The target is the DUF2635 domain-containing protein from Agarivorans sp. B2Z047.

Target sequence, possibly one domain of the protein: MIKKLLIPKAGLVVRDLHGRRLPVKGAVKTFSAFWRRRVKDGDVIAQQPPKQPKAAKSKSGIKGDNT

Starting minibinder: SPEERIEILKIIIKALIQEMRTAKTIMDLKEIYANILISLRSMKEAAKGMPKAMREAERLEKEAKSIFKEMLAKLEKENN

Computed backbone of the complex, before any changes:
């Protein structure tokens, strides 16, 4: 499964297969044929999903880069 | 509201049915039909207790199935 950040074109209300509005700032969804068609038609922009920042309590105190 | 959601889903399903008519491959046709079935399920869920809306959903389901079969036969003929 490939996920993309799906952002509706400015000023356009876009809805999913369940009739729910795609948020103006976008949402991460499976990049299905439905959404690929919306991108092809110019109604939705597909972007790489934002990377989640690592949590503040990271276990990286043991560094893998070992310098 | 359920009534507003049902009207939106009717528009989505009708648009997807027209997309089936423009499908160029059997894979695309099958994917569009699967999406129609997802939207129909949501419409039927919202239409519980609403007999007119349920009959509308059932009519759209029959139409989608008919068009799917027609387009599948057309595309299979073109690939053979």

All structures and binding outcomes described here are computed predictions, and none comes from an experiment.

## Step 1: E19M

The swap E19M, in the binder's first helix, is predicted to boost binding greatly. With Glu19, the starting design cannot be placed reliably on the target. With Met19 it takes up a defined position, and the new side chain rests against the target's Ala33 and Arg37. Methionine is flexible and nonpolar, so it probably suits the alanine's methyl group and the hydrocarbon stem of the arginine. This variant becomes the best design so far.

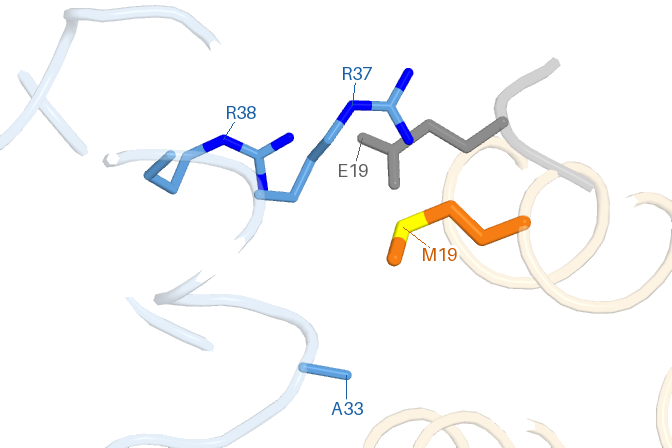
E19M near target residues Ala33, Arg37 and Arg38, with the old side chain in gray, the new one in orange and the target's residues in blue. Only one of the repeated predictions is pictured each time, with dashes for its possible hydrogen bonds; only those that persist from model to model count as bonds in the text.

## Step 2: S66A

With S66A, in the third helix, predicted binding is essentially unchanged. Neither serine nor alanine at this binder position makes a lasting contact with the target, so removing the hydroxyl has no evident bearing on the interface. Ser66 stays.

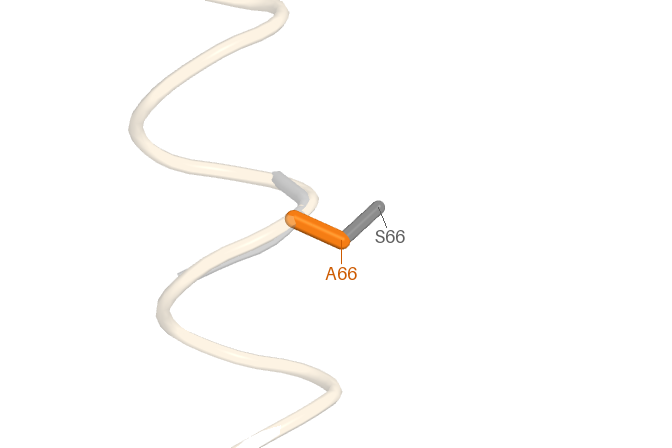
S66A, with no target residue close enough to be drawn.

## Step 3: S42H

S42H, in the second helix, scores far below the best design so far. The binder's Ser42 sits against the target's His18 and forms a hydrogen bond with it, whereas the histidine variant has no dependable binding position. Histidine can form hydrogen bonds too, but its ring may be too large for a spot that fits a hydroxyl. The swap is dropped.

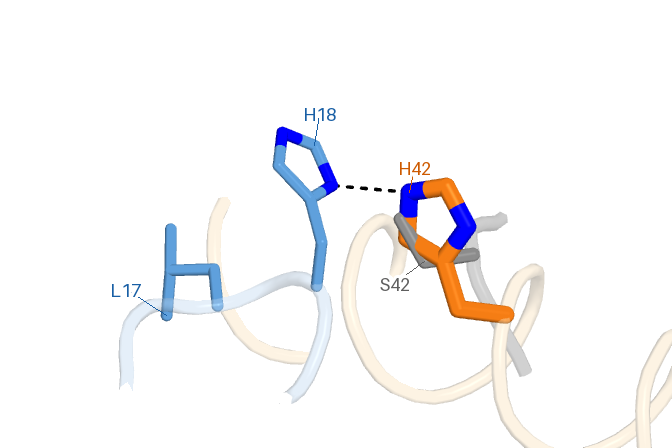
S42H beside the target's Leu17 and His18.

## Step 4: E4V

Near the start of the first helix, E4V is predicted to diminish binding. The binder's Glu4 forms a salt bridge with the target's Arg15, while the short, uncharged valine keeps no regular contact. The binder's Ile38 also loses touch with the target's Thr67. Losing the charge pair plausibly contributes to the decline, and Glu4 is retained.

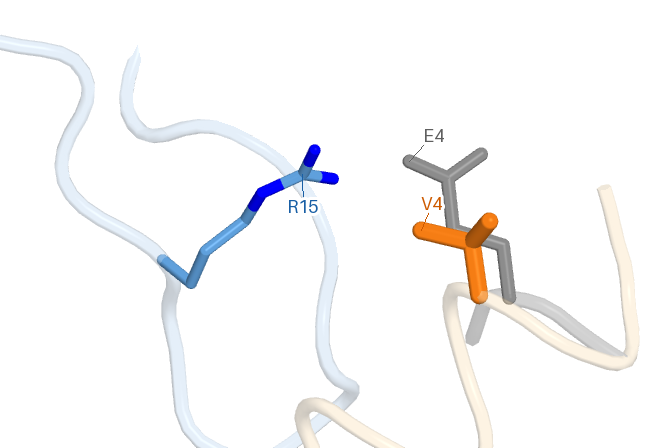
E4V and the target's Arg15.

## Step 5: L9Y

The variant carrying L9Y, in the first helix, is predicted to bind much more weakly. The binder's Leu9 lies against His18 and Gly19 in a target loop, and with tyrosine the complex becomes uncertain. Glycine has no side chain, so a residue touching it is close to the backbone, where a long, rigid ring may not fit. Leu9 stays.

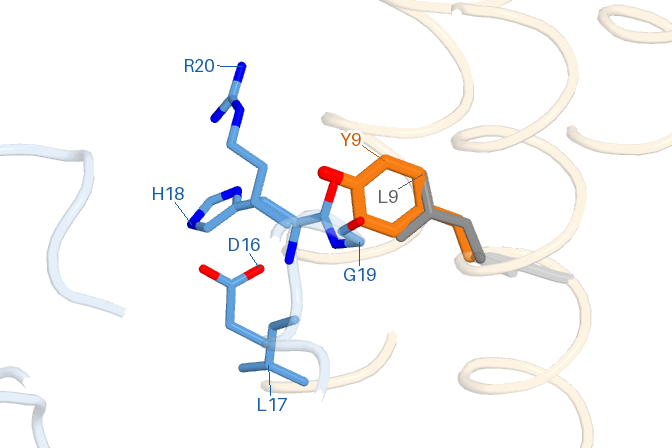
L9Y overlaid on the earlier design's pose, with target residues Asp16 through Arg20.

## Step 6: E31V

E31V, in the second helix, is predicted to diminish binding sharply. The binder's Glu31 has several jobs: it touches the target's Ser32 and Ala33, forms a hydrogen bond to the backbone of Ala33, and pairs with Arg36 in a salt bridge. Valine can make neither polar interaction, which likely explains why the variant finds no clear placement. It is set aside.

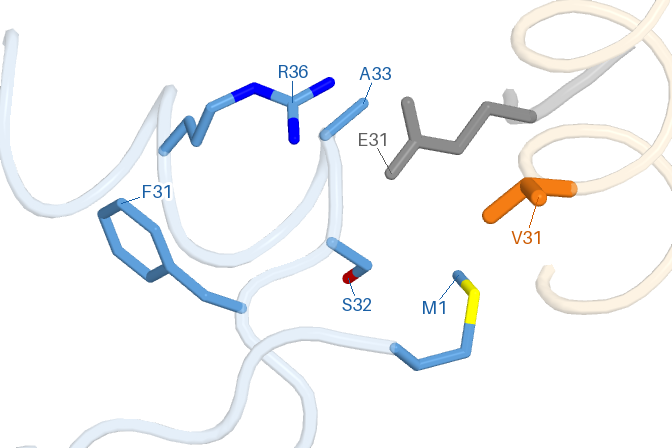
E31V among target residues Met1, Phe31, Ser32, Ala33 and Arg36.

## Step 7: L9I

L9I, in the first helix, scores about level with the best design so far. Isoleucine keeps the contact with the target's His18 but gives up Gly19, and the salt bridge from the binder's Glu4 to the target's Arg15 disappears. The position seems to accept an aliphatic side chain of leucine's size. The result also suggests that losing this salt bridge is not always costly. With nothing gained, Leu9 remains.

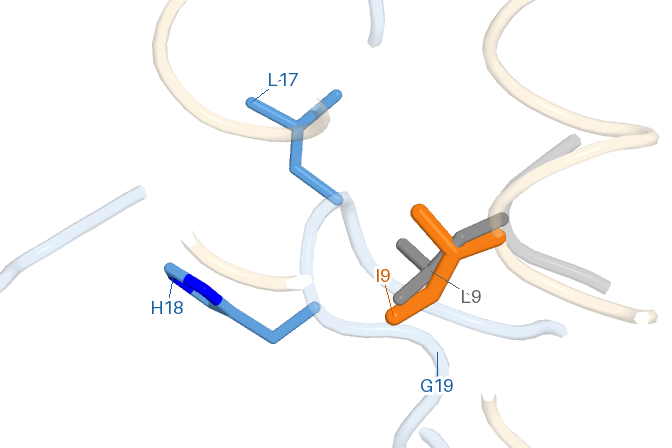
L9I next to the target's Leu17, His18 and Gly19.

## Step 8: L16D

Introducing L16D into the first helix gives a design that scores far below the best so far. The binder's Leu16 leans on the target's Phe34, and the aspartate variant cannot be positioned with any certainty. A carboxylate is costly to remove from water and is probably a poor substitute for a nonpolar surface against this ring. Leu16 is kept.

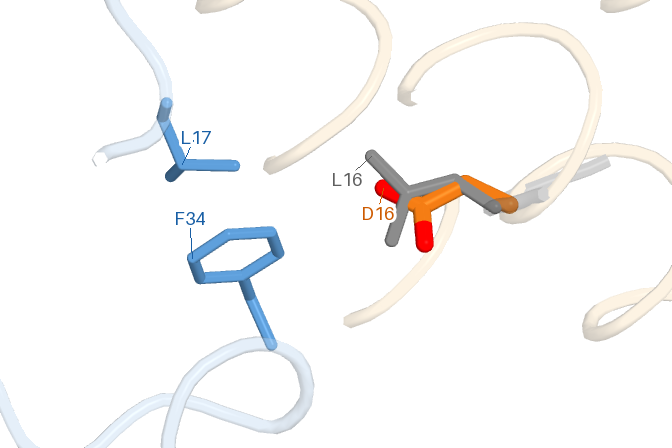
L16D superimposed on the earlier design's pose, with the target's Leu17 and Phe34.

## Step 9: N35Q

With N35Q, in the second helix, the binder is predicted to bind much more weakly. Its Asn35 touches the target's Leu17 and forms hydrogen bonds to Ser32 and the backbone of Phe34. Glutamine keeps the Leu17 contact and the backbone bond and also presses against Ala33 and Phe34, but it loses the bond to Ser32. The binder's Ile38 parts from the target's Thr67 as well.

The extra methylene likely moves the amide out of register, and added surface contact does not appear to compensate. Asn35 stays.

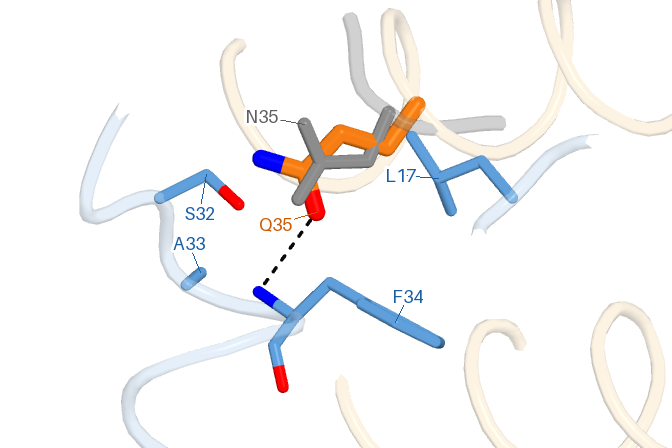
N35Q with target residues Leu17, Ser32, Ala33 and Phe34.

## Step 10: E4F

The first-helix swap E4F scores below the best design so far. Phenylalanine only grazes the target's Arg15, where glutamate makes a salt bridge, and the contact between the binder's Ile38 and the target's Thr67 is again lost. An aromatic ring can stack on arginine, but there is little sign of that here. Both uncharged replacements point toward a preference for an acidic residue, and Glu4 remains.

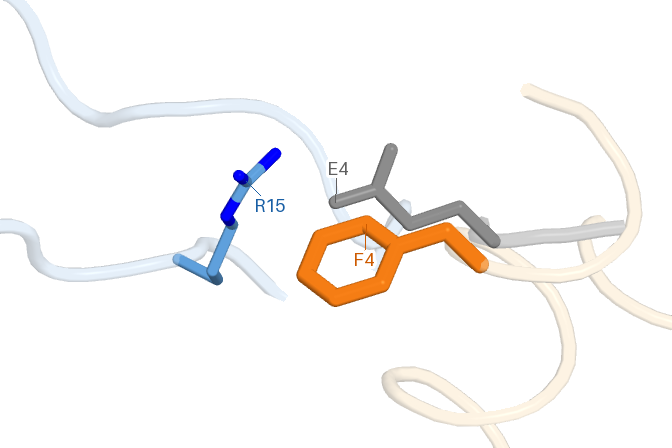
E4F near the target's Arg15.

## Step 11: S42L

S42L, in the second helix, is predicted to diminish binding severely. Leucine cannot reproduce the hydrogen bond from the binder's Ser42 to the target's His18, and no reliable complex emerges. Histidine and leucine differ in polarity but are both larger than serine, so limited room is a reasonable explanation for both results. Ser42 is retained.

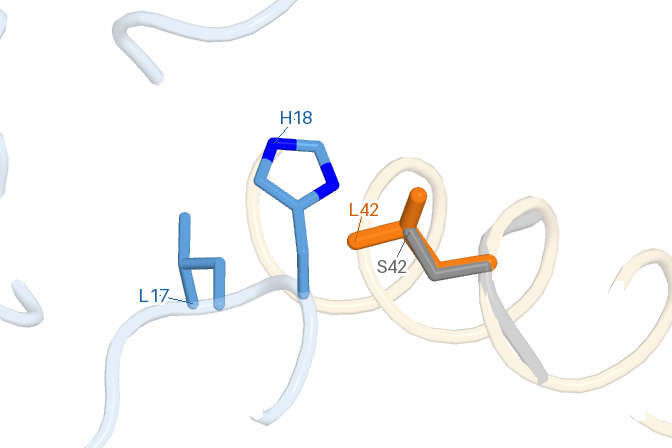
S42L laid over the earlier design's pose, beside the target's Leu17 and His18.

## Step 12: S39Y

A design with S39Y, also in the second helix, is predicted to bind far more weakly. The binder's Ser39 forms a hydrogen bond to the backbone of the target's Leu17, while the tyrosine variant has no well-defined position. Tyrosine has a hydroxyl too, but carries it at the far end of a ring that would probably crowd the target loop. The swap is discarded.

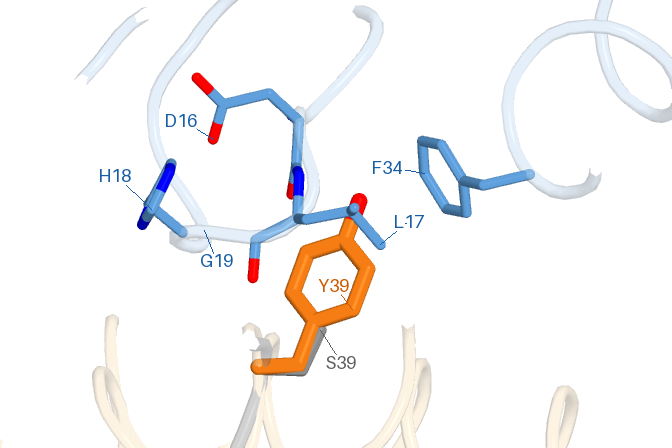
S39Y overlaid on the earlier design's pose, with target residues Asp16 through Gly19 and Phe34.

## Step 13: L16T

In the first helix, L16T scores far below the best design so far. Threonine only brushes the target's Phe34, against which leucine sits closely. Elsewhere, the binder's Glu4, Asn35 and Ile38 lose their links to the target's Arg15, Ser32 and Thr67, respectively. Since threonine is neutral, charge may not be the whole problem with aspartate here: the position seems to need a sizeable nonpolar side chain. Leu16 stays.

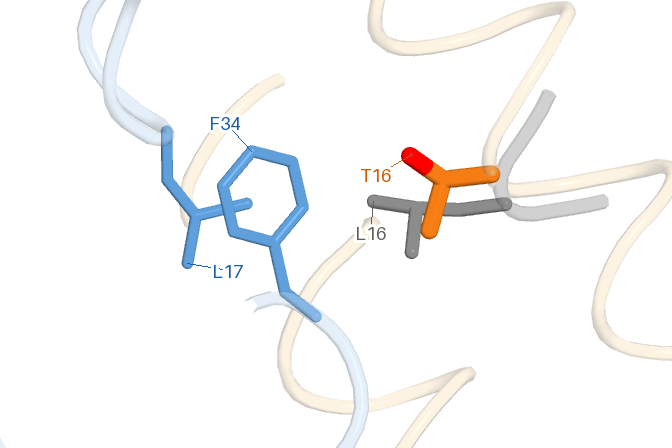
L16T with the target's Leu17 and Phe34.

## Step 14: I38W

I38W, in the second helix, is predicted to diminish binding greatly. The binder's Ile38 touches both Leu17 and Thr67 of the target, and tryptophan retains only Thr67, at the end of the target chain. The bulky ring may be unable to mesh with Leu17 as isoleucine does, which suggests that this nonpolar pairing matters. Ile38 is kept.

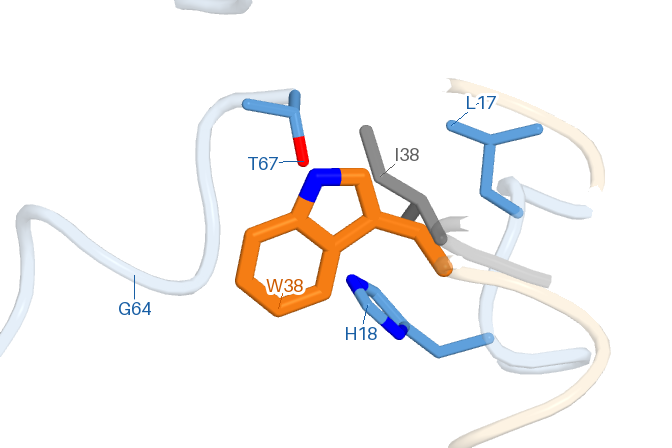
I38W among target residues Leu17, His18, Gly64 and Thr67.

## Step 15: I8Y

With I8Y in its first helix, the design is predicted to bind more weakly. The binder's Ile8 rests on the target's Arg15. Tyrosine keeps that contact, reaches Gly19 and adds hydrogen bonds to the backbone of Arg15 and Asp16, while the binder's Ile12 gains a contact with the target's Leu17.

However, the binder's Glu4 loses its salt bridge and its Leu16 separates from the target's Phe34. These losses may outweigh the gains, a reminder to inspect the whole interface after a swap. Ile8 remains.

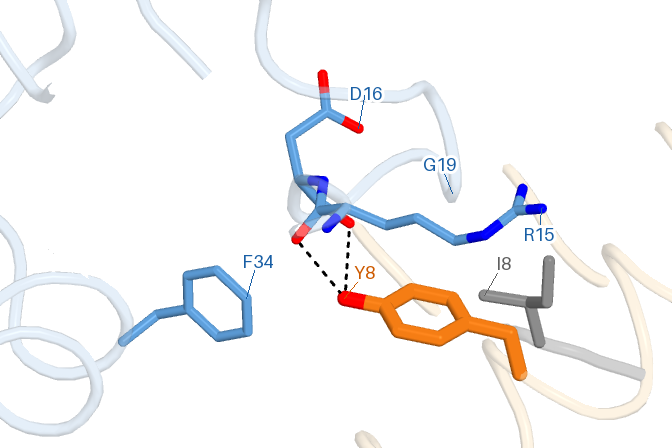
I8Y with target residues Arg15, Asp16, Gly19 and Phe34.

## Step 16: E31D

The variant carrying E31D, in the second helix, is predicted to bind more tightly. Like glutamate, aspartate touches the target's Ser32 and Ala33, forms a hydrogen bond to the Ala33 backbone and makes a salt bridge with Arg36. The contacts therefore do not explain the gain, although a shorter side chain may give up less freedom on binding. Asp31 joins Met19 in the best design so far.

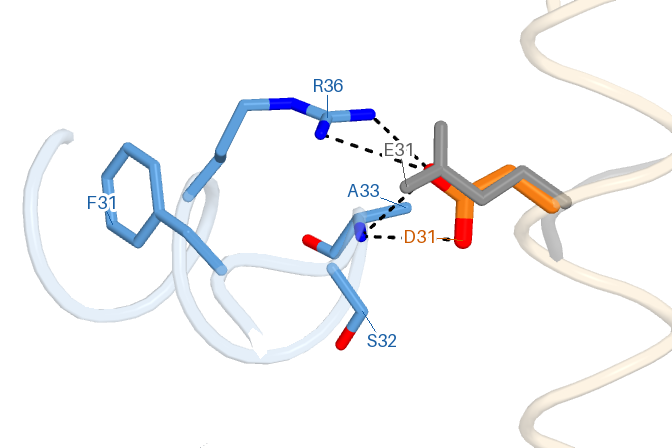
E31D beside the target's Phe31, Ser32, Ala33 and Arg36.

## Step 17: A15E

A15E, in the first helix, scores above the best design so far. The binder's Ala15 has no persistent contact with the target, whereas glutamate reaches the target's Arg38 and forms a salt bridge. It also comes near the like charge of the target's Asp41, but the attraction apparently outweighs the repulsion on this arginine-rich helix. Glu15 is carried forward with Met19 and Asp31.

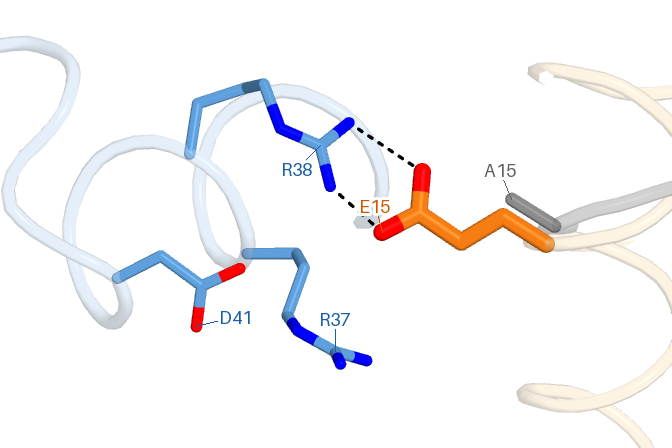
A15E near target residues Arg37, Arg38 and Asp41.

## Step 18: N35Y

In the second helix, N35Y is predicted to diminish binding sharply. Tyrosine touches the target's Leu17 and Ser32 but makes neither of asparagine's hydrogen bonds. The first helix is affected too: the binder's Ile12 and Leu16 lose the target's Phe34, and its Met19 loses the target's Arg37. As with glutamine, a larger residue seems to upset a precise polar fit. Asn35 is retained.

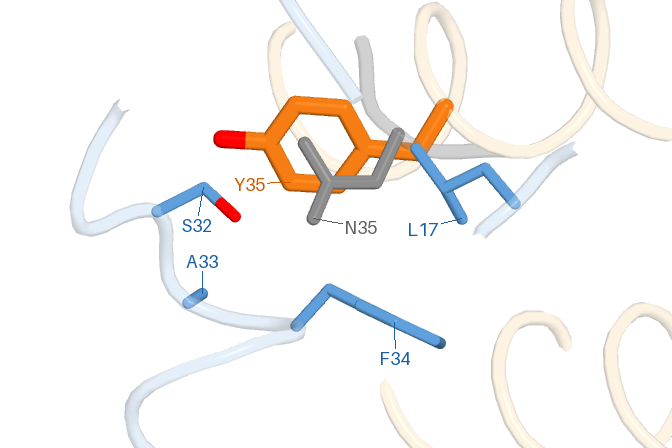
N35Y with the target's Leu17, Ser32, Ala33 and Phe34.

## The resulting design

The best design overall combines E19M, E31D and A15E, and is predicted to bind far more tightly than the starting design, through a confidently modelled interface.

Final sequence: SPEERIEILKIIIKELIQMMRTAKTIMDLKDIYANILISLRSMKEAAKGMPKAMREAERLEKEAKSIFKEMLAKLEKENN

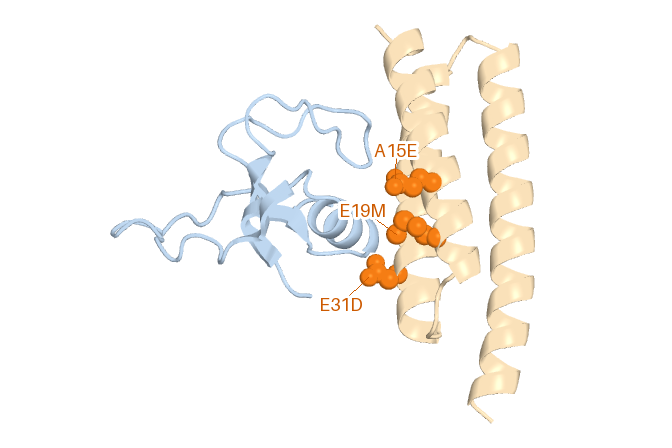
The whole final complex, with the target in pale blue, the binder in pale orange and the side chains changed by A15E, E19M and E31D as orange spheres.

## What this target wants from a binder

The predictions favor a binder whose first two helices cover the target's loop from Arg15 to Arg20 and its mostly helical stretch from Ser32 to Asp41. Aliphatic side chains and methionine suit the nonpolar contacts: the binder's Ile12 and Leu16 against the target's Phe34, Ile38 against Leu17, Ile8 against Arg15, and leucine or isoleucine at position 9 against His18. The binder's Met19, lying on the target's Ala33 and Arg37, brings the largest predicted gain.

Acidic residues are favored where they can pair with the target's arginines: the binder's Glu4 with Arg15, Glu15 with Arg38, and Asp31 with Arg36. The binder's Asp28 also pairs with Arg36, and its Arg5 bonds to the backbone of the target's His18, though these positions, like Ile12, are untested. A nearby arginine does not always call for an acid, as binder position 19 shows.

Close to the target's backbone and His18, the predictions favor the binder's small hydrogen-bonding residues Asn35, Ser39 and Ser42. They argue against enlarging any of these, placing aromatic rings at binder positions 4, 8, 9 or 38, removing the negative charge at 4 or 31, or exchanging Leu16 for a short polar residue.